# Tuning a minibinder against MoeB, mutation by mutation

The target is the molybdopterin biosynthesis protein MoeB from unclassified Syntrophaceae, possibly just one domain of it.

Target sequence: MRISAADVYQSVKEGKATLVCAYKQEEICRSMWIDGAVSLSEFESRLPGPAKDHAIIFYCGSGVVAARIAGTYLNRGYTNIKVLDGGIAAWKKAGYSLAGEK

Starting minibinder: SNFIKAYVDFRVKYNKPLSKEVRKRNPKGAKLALLLYKRMIKRYKEFNKNFDKMTKKEIEDVIDLLDDIQDFLQFNLSQ

Co-folded model of the target and the binder:
């Protein structure tokens, strides 16, 4: 399920969802970091800690990698998986900033 | 299968360096692109050497690397 940049911003701000950078190559994540996100490896280190219905939002540059990664977690029984619609491109278009944008 | 190997060969060959214009606008992105290209070439050499013995998971890891690189480059090219 896709979620807008505005809804991601609100959900993370309110602590209702875990935001995960979907790249396995973590250097890419550091170049386009959304404040409050965790890396995929950090998220994996916490499993199975979160409940299967906890809201988890994946993001990447375009949303494509995030959708593929999200599908693998759906197959593992997670029921509340979302993808940032349009990725970082949409995040920036909506006017939100990145922590690692230097 | 030979299709998987050909697909990986195509994906590696298709990944082009960032243009001179993009590199000037995004020197940090260009540095990261070089790092990722070096990693891709190393992983591709290992893939070619070991393909007949690789597990499904190992092949998927190679494809995941290619997907990450392509998504990163497309994001920087669209800037």
């Amino acid at each position: 399920m896709r979620i807008s940049a505005a809804d991601v911003y609100q959900s993370v701000k309110e602590g209702k969802a875990t935001l995960v950078c979907a790249y396995k190559q973590e250097e890419i994540c550091r170049s386009m970091w959304i404040d409050g996100a965790v890396s995929l490896s950090e998220f994996e280190s916490r499993l199975p800690g979160p409940a299967k219905d906890h809201a988890i939002i994946f993001y990447c540059g375009s949303g494509v990698v995030a959708a593929r990664i999200a599908g693998t977690y759906l197959n593992r029984g997670y029921t509340n998986i979302k993808v940032l619609d349009g990725g970082i491109a949409a995040w920036k278009k909506a006017g939100y900033s990145l922590a690692g944008e230097k | 299968s030979n299709f998987i190997k050909a697909y990986v060969d195509f994906r590696v060959k298709y990944n082009k360096p960032l243009s001179k214009e993009v590199r000037k606008r995004n020197p940090k992105g260009a540095k990261l692109a070089l790092l990722l290209y070096k990693r891709m070439i190393k992983r591709y050499k290992e893939f070619n050497k070991n393909f007949d013995k690789m597990t499904k998971k190992e092949i998927e890891d190679v494809i995941d690397l290619l997907d990450d690189i392509q998504d990163f480059l497309q994001f920087n090219l669209s800037q």

All structures and outcomes here are computed, so each verdict reflects a predicted interface rather than a measured affinity.

## 1. L32F/D68S

The binder's Leu32, in helix 2, rests against the target's Glu27. Its Asp68, in helix 3, touches the target's Tyr23 and Gln25 and hydrogen-bonds to the backbone of Lys24 and Gln25.

The double mutant is far inferior by the score, so the starting design remains the current lead. Phe32 meets the target's Ile28 and Ser31 instead of Glu27. Ser68 hydrogen-bonds to Gln25 but gives up both backbone bonds, and the binder's Arg39 loses its own bond to Gln25. A looser hold on this target loop is a plausible cause, though either mutation could be responsible.

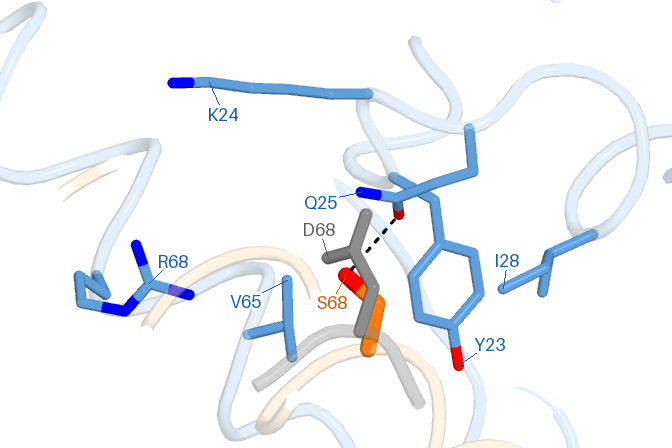
D68S beside the target's Tyr23, Lys24 and Gln25, with the old side chain in gray, the new one in orange and target residues in blue. These views use one predicted model apiece and draw its polar contacts as dashes; some don't hold up in repeat predictions, and the text doesn't count them.

## 2. L73N

Leu73 sits in the binder's helix 3 and makes no consistent contact with the target.

Asparagine here is expected to enhance affinity, and this variant becomes the current lead. Asn73 stays off the target too. Near the target's Lys24, a like-charge encounter with the binder's Lys57 disappears, but so does a salt bridge from its Asp61. The contacts offer no clear explanation for the gain.

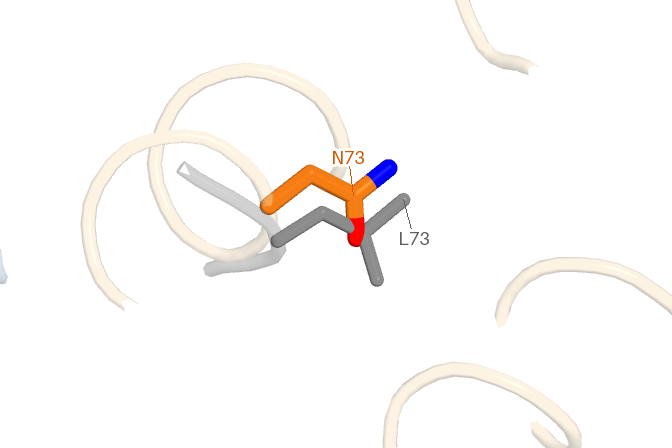
L73N, with no target residue near enough to draw.

## 3. S19A/F72W

The binder's Ser19, in helix 1, lies away from the target, while its Phe72, in helix 3, leans on the target's Ile28 and Met32.

The pair is predicted to be neutral and is not kept. Ala19 touches no target residue, and Trp72 has the same two partners as phenylalanine. This hydrophobic patch seems to accept a larger ring without rewarding it.

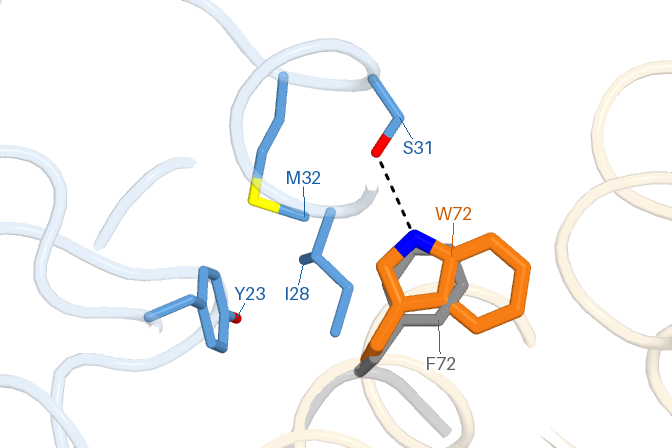
F72W with the target's Tyr23, Ile28, Ser31 and Met32.

## 4. L32N/R39E

Both mutations fall in the binder's helix 2. In the current lead, Leu32 contacts the target's Glu27 and Ile28, while Arg39 hydrogen-bonds to Gln25 and forms a salt bridge with Glu27.

This variant is expected to reduce affinity sharply. Asn32 only grazes the target's Ser31, and Glu39 finds no stable partner. Losing a greasy contact and reversing the charge that paired with Glu27 probably both hurt, but their shares cannot be separated.

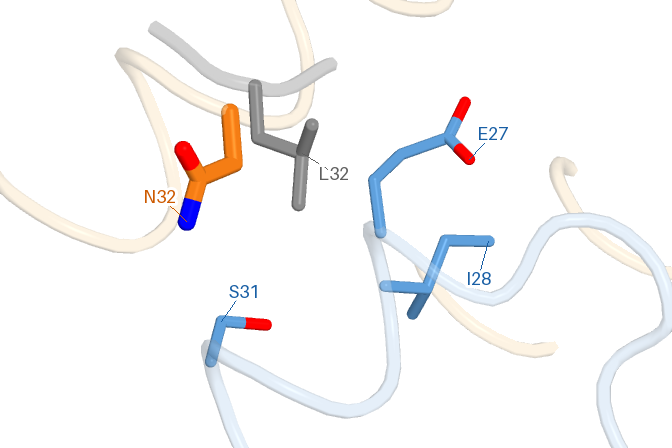
L32N near the target's Glu27, Ile28 and Ser31.

## 5. D71S

Asp71, in the binder's helix 3, hydrogen-bonds to the target's Tyr23 and Ser62 and to the backbone of Gly61 and Ser62. It also lies against Tyr23 and Val65.

Serine proves about equal by the score, and the current lead keeps aspartate. Ser71 retains only the contact and hydrogen bond with Tyr23. Apparently a small polar group that reaches this tyrosine is enough, even without a negative charge.

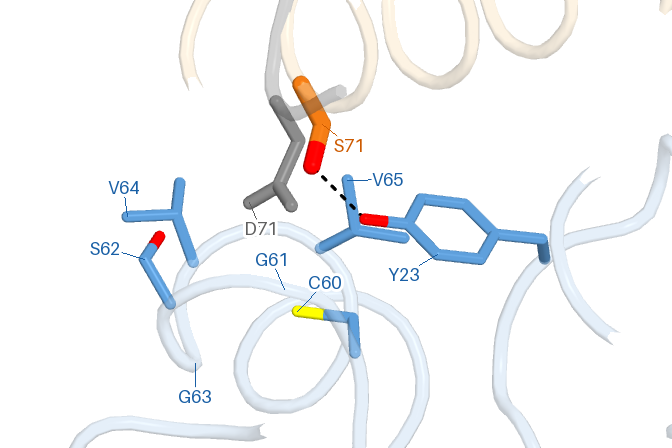
D71S among the target's Tyr23, Gly61, Ser62 and Val65.

## 6. D71K

Next, a long, positive lysine replaces the same binder aspartate between the target's Tyr23 and the loop carrying Gly61 and Ser62.

The mutation is predicted to be strongly deleterious. The binder adopts a different pose, with Lys71 against the target's Val64 and none of the old hydrogen bonds at this position. A site that takes aspartate or serine probably cannot fit lysine's length or satisfy its charge.

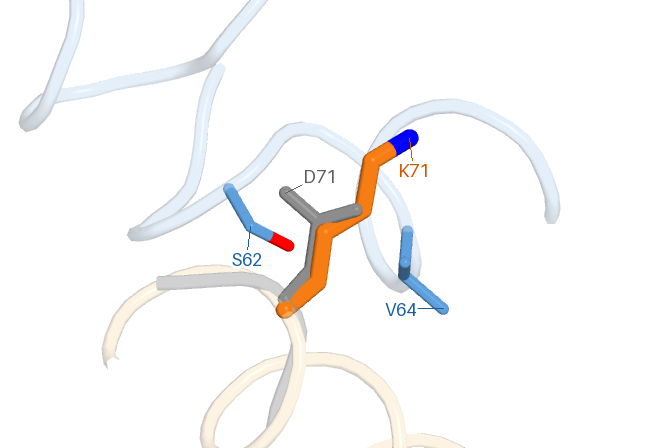
D71K near the target's Ser62 and Val64, with the old binder laid onto the new pose.

## 7. D71T/Q79E

Threonine now takes the place of the binder's Asp71, the partner of the target's Tyr23 and Ser62. The binder's last residue, Gln79, which hydrogen-bonds to the target's Lys92, becomes glutamate.

By the score, the result is greatly inferior. Thr71 touches only the target's Val65, and Glu79 makes no lasting contact, although its charge might seem to suit Lys92. Threonine's branching may keep it from bonding to Tyr23 as serine does, but Q79E could also account for the drop.

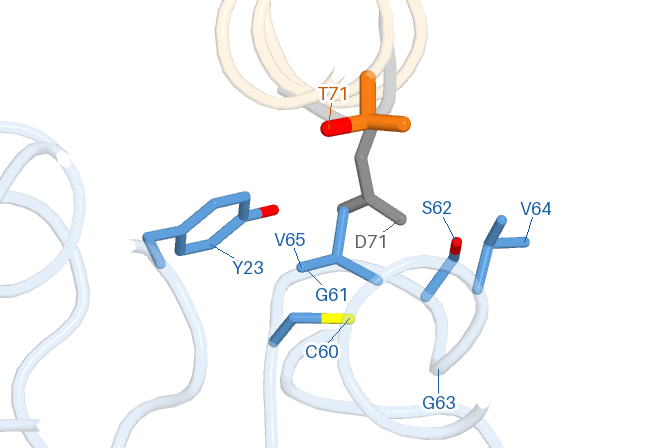
D71T with the target's Tyr23, Gly61, Ser62 and Val65.

## 8. L35M/F72Y

The binder's Leu35, in helix 2, just brushes the target's Glu27, and its Phe72 covers the target's Ile28 and Met32.

Predicted affinity is essentially unchanged, so neither mutation is carried forward. Met35 makes fuller contact with Glu27, and Tyr72 keeps both hydrophobic partners. As with tryptophan, the target seems indifferent to which aromatic ring the binder offers here.

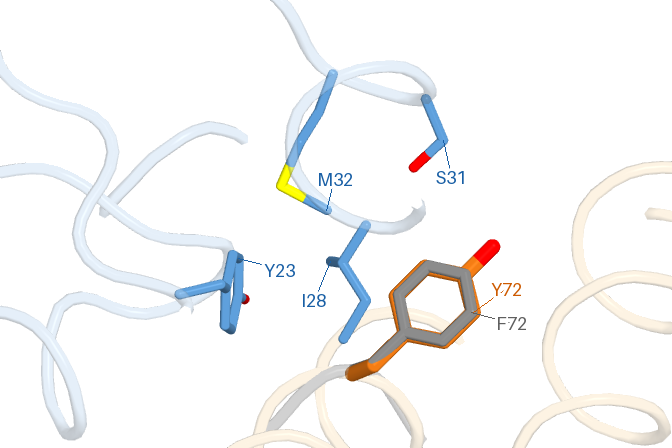
F72Y beside the target's Tyr23, Ile28, Ser31 and Met32.

## 9. D68H/F75Y

Two residues of the binder's helix 3 change. Asp68 bonds to the target backbone at Lys24 and Gln25, and Phe75 nestles among the target's Met32, Gly61, Ile88 and Ala89.

Together the mutations are predicted to be highly deleterious. His68 touches the target's Tyr23, Lys24 and Val65 and keeps the Lys24 backbone bond, but loses the one to Gln25. Tyr75 no longer contacts Ala89. Histidine may be a poor substitute for a compact carboxylate, though the added hydroxyl at 75 may contribute as well.

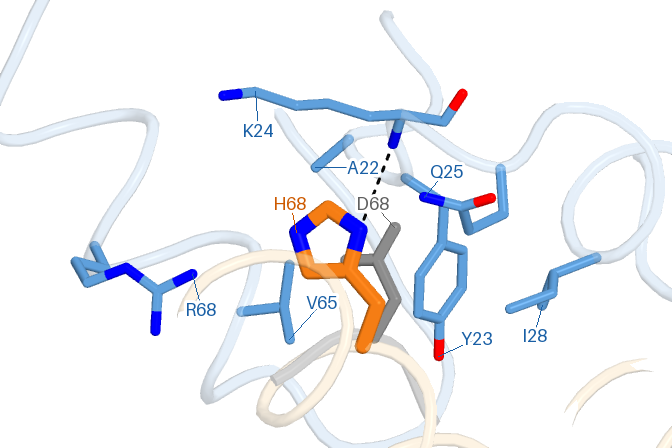
D68H with the target's Tyr23, Lys24, Gln25 and Val65.

## 10. D68P

This time the binder's Asp68, with its two hydrogen bonds to the target backbone, is mutated alone.

Proline is expected to reduce affinity, and the current lead stands. Pro68 still touches the target's Tyr23 and Gln25 but forms neither bond. The binder's Asp64 gains a backbone hydrogen bond with Gln25, while its Arg39 loses its bond to that residue. The result suggests that aspartate's grip on the backbone matters, although proline may also distort helix 3.

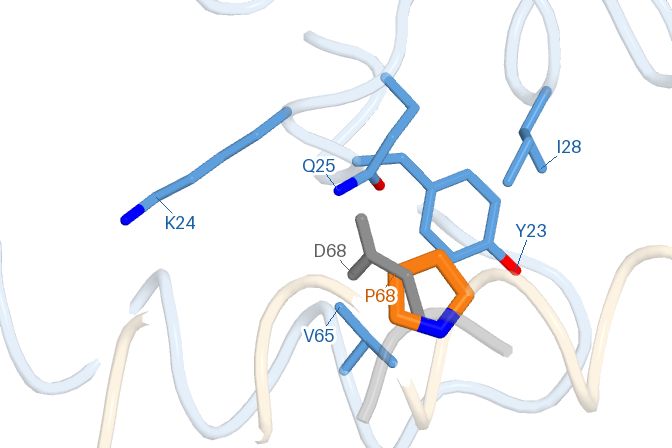
D68P next to the target's Tyr23, Lys24 and Gln25.

## 11. L36Y/L65S

Two binder leucines, Leu36 in helix 2 and Leu65 in helix 3, contact the target's Gln25. Leu36 also reaches the target's Ile28.

The variant scores as markedly inferior. Tyr36 meets Glu27 and Ile28 instead, and Ser65 adds a hydrogen bond to Gln25. Meanwhile the binder's Leu32 loses both its target contacts, and its Arg39 stops bonding to Gln25. Enlarging one leucine while shrinking the other may upset how helix 2 sits, at a cost the new bond does not repay.

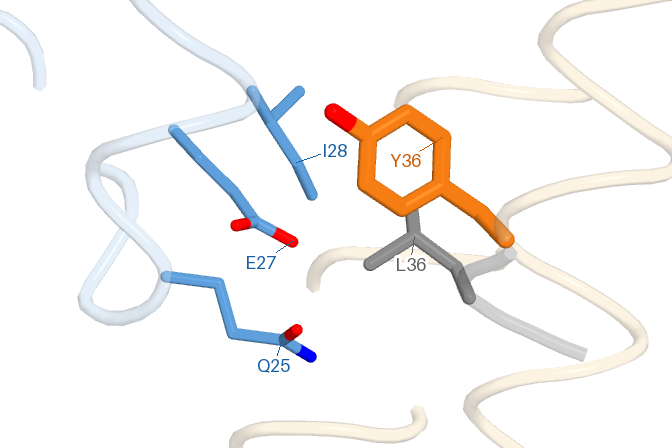
L36Y against the target's Gln25, Glu27 and Ile28.

## 12. R39H/F75A

The binder's Arg39 engages the target's Gln25 and Glu27, while its Phe75 spans the target's Met32, Gly61, Ile88 and Ala89.

This combination is predicted to be deleterious. His39 has only a faint contact with Gln25 and no salt bridge, and Ala75 touches Gly61 alone. Histidine lacks arginine's reach and reliable charge, which may explain the loss, though the smaller side chain at 75 cannot be ruled out.

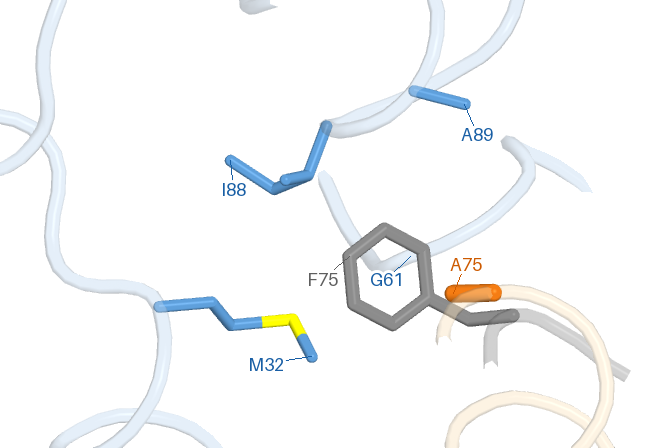
F75A facing the target's Met32, Gly61, Ile88 and Ala89.

## 13. F10Y/P17K

Phe10 and Pro17 both belong to the binder's helix 1, and neither has a regular partner on the target.

The double mutant is superior by the score and becomes the current lead, with L73N retained. Tyr10 and Lys17 also stay clear of the target, and a few contacts elsewhere drop out, including that of the binder's Phe72 with the target's Met32. The contacts do not explain the improvement. An effect on the binder's own fold is possible, and neither mutation can be credited alone.

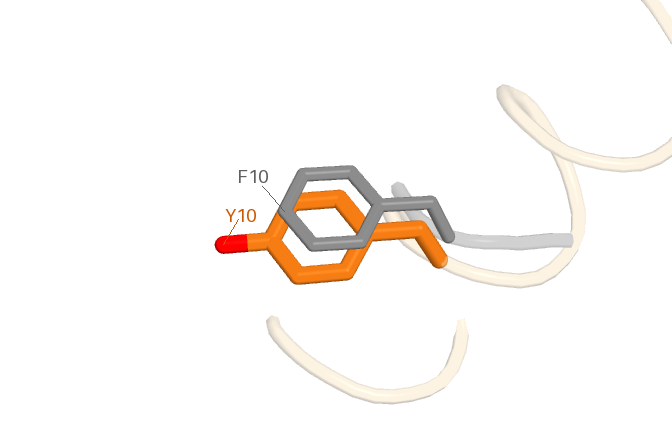
F10Y, with no target residue close enough to show.

## 14. L36I/D67Q

In the current lead, the binder's Leu36 touches the target's Ile28, and its Asp67, in helix 3, forms a salt bridge with the target's Arg68.

A fall in affinity is expected, so the pair is dropped. Ile36 still contacts Ile28, and Gln67 holds Arg68 through a hydrogen bond. Giving up the charge pair is the most visible explanation, although a beta-branched isoleucine may also suit helix 2 less well.

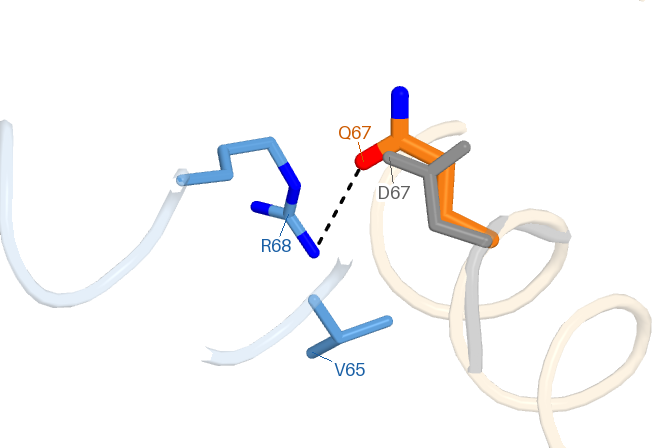
D67Q near the target's Val65 and Arg68.

## 15. K28N

Lys28, in the binder's helix 2, makes only glancing contact with the target's Glu101.

Asparagine is predicted to be neutral and is not adopted. Asn28 has no persistent target contact, which suggests that the lysine contributes little despite the opposite charge nearby.

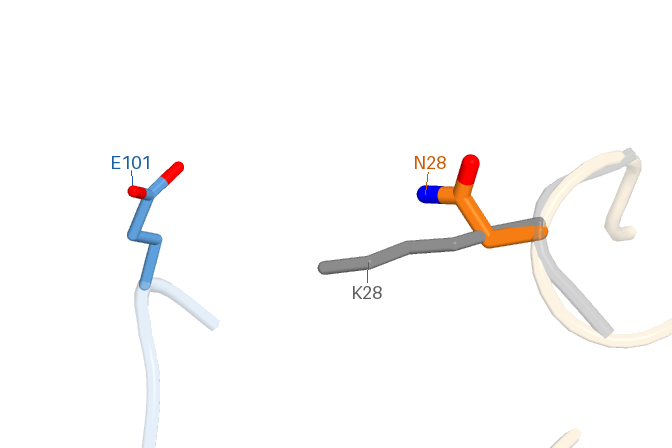
K28N and the target's Glu101.

## 16. K28G/L32D

The binder's Lys28, at the fringe near the target's Glu101, becomes glycine. Its Leu32, which lies against the target's Glu27, becomes aspartate.

This variant is expected to reduce affinity substantially. Gly28 is out of contact, and Asp32 scarcely reaches Glu27. Since Lys28 could be replaced without penalty, the likelier cause is trading leucine for an acid beside another acid. Glycine could still do separate damage by loosening the helix.

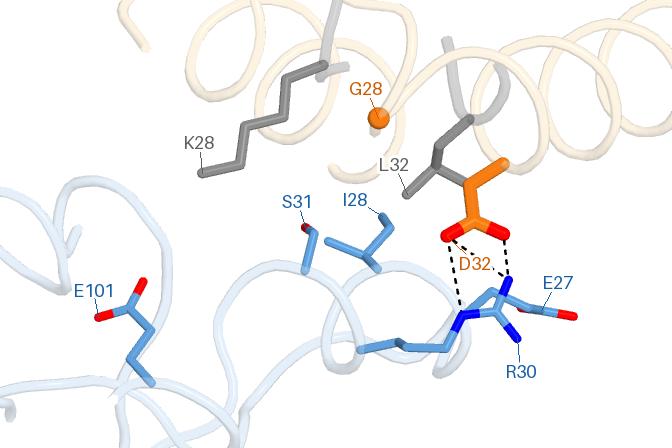
L32D and K28G with the target's Glu27, Ile28, Ser31 and Glu101.

## 17. F75V

The binder's Phe75, which contacts the target's Met32, Gly61, Ile88 and Ala89, is now changed on its own.

Valine is comparable by the score, and the current lead keeps phenylalanine. Val75 touches just the target's Gly61 and Ser62, while the binder's Asp71 picks up a bond to the Ser62 backbone. The ring thus appears dispensable, which hints that R39H was the costlier half of variant 12, though alanine is smaller still.

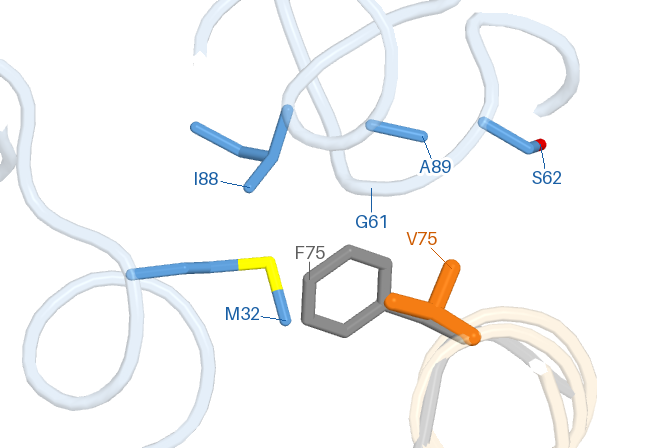
F75V with the target's Met32, Gly61, Ser62, Ile88 and Ala89.

## What this target wants from a binder

The best design is variant 13, carrying F10Y/P17K/L73N. It is far superior to the start by the score, and its interface is predicted with confidence.

Final sequence: SNFIKAYVDYRVKYNKKLSKEVRKRNPKGAKLALLLYKRMIKRYKEFNKNFDKMTKKEIEDVIDLLDDIQDFNQFNLSQ

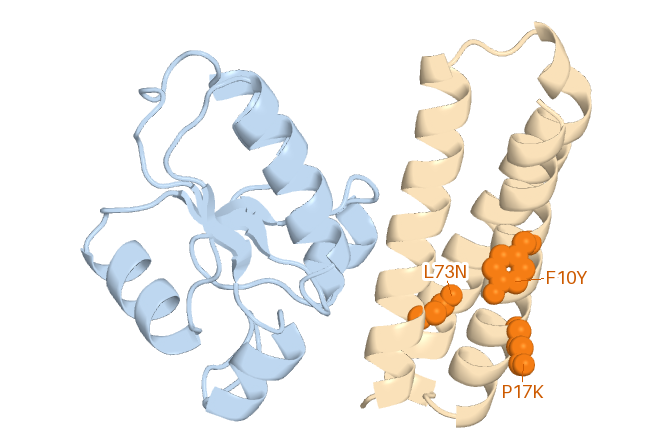
The final complex, with the target in pale blue, the binder in pale orange and the side chains that differ from the start as orange spheres.

None of the retained mutations makes steady contact with the target, so positions outside the interface deserve attention. At the interface, nothing tried beats the original residues, though much of the evidence comes from paired mutations.

On the binder's helix 3, the predictions favor aspartate at 68 to grip the target backbone at Lys24 and Gln25, and a small polar residue at 71, aspartate or serine, to bond with the target's Tyr23. They also favor keeping Asp67 opposite the target's Arg68. The binder's Asp64 pairs with the target's Lys24 and Arg68 but is never varied. Binder position 72 accepts phenylalanine, tyrosine or tryptophan over the target's Ile28, and 75 accepts phenylalanine or valine.

On the binder's helix 2, the predictions favor Arg39 reaching the target's Gln25 and Glu27. They also favor leucines at binder positions 32 and 36, and at 65 on helix 3, against the target stretch from Gln25 to Ile28.

The clearest changes to avoid in the binder are lysine at 71 and proline at 68. With less certainty, the predictions also argue against other replacements for Asp68, threonine at 71, polar or bulky substitutes for Leu32, and removing the positive charge at 39.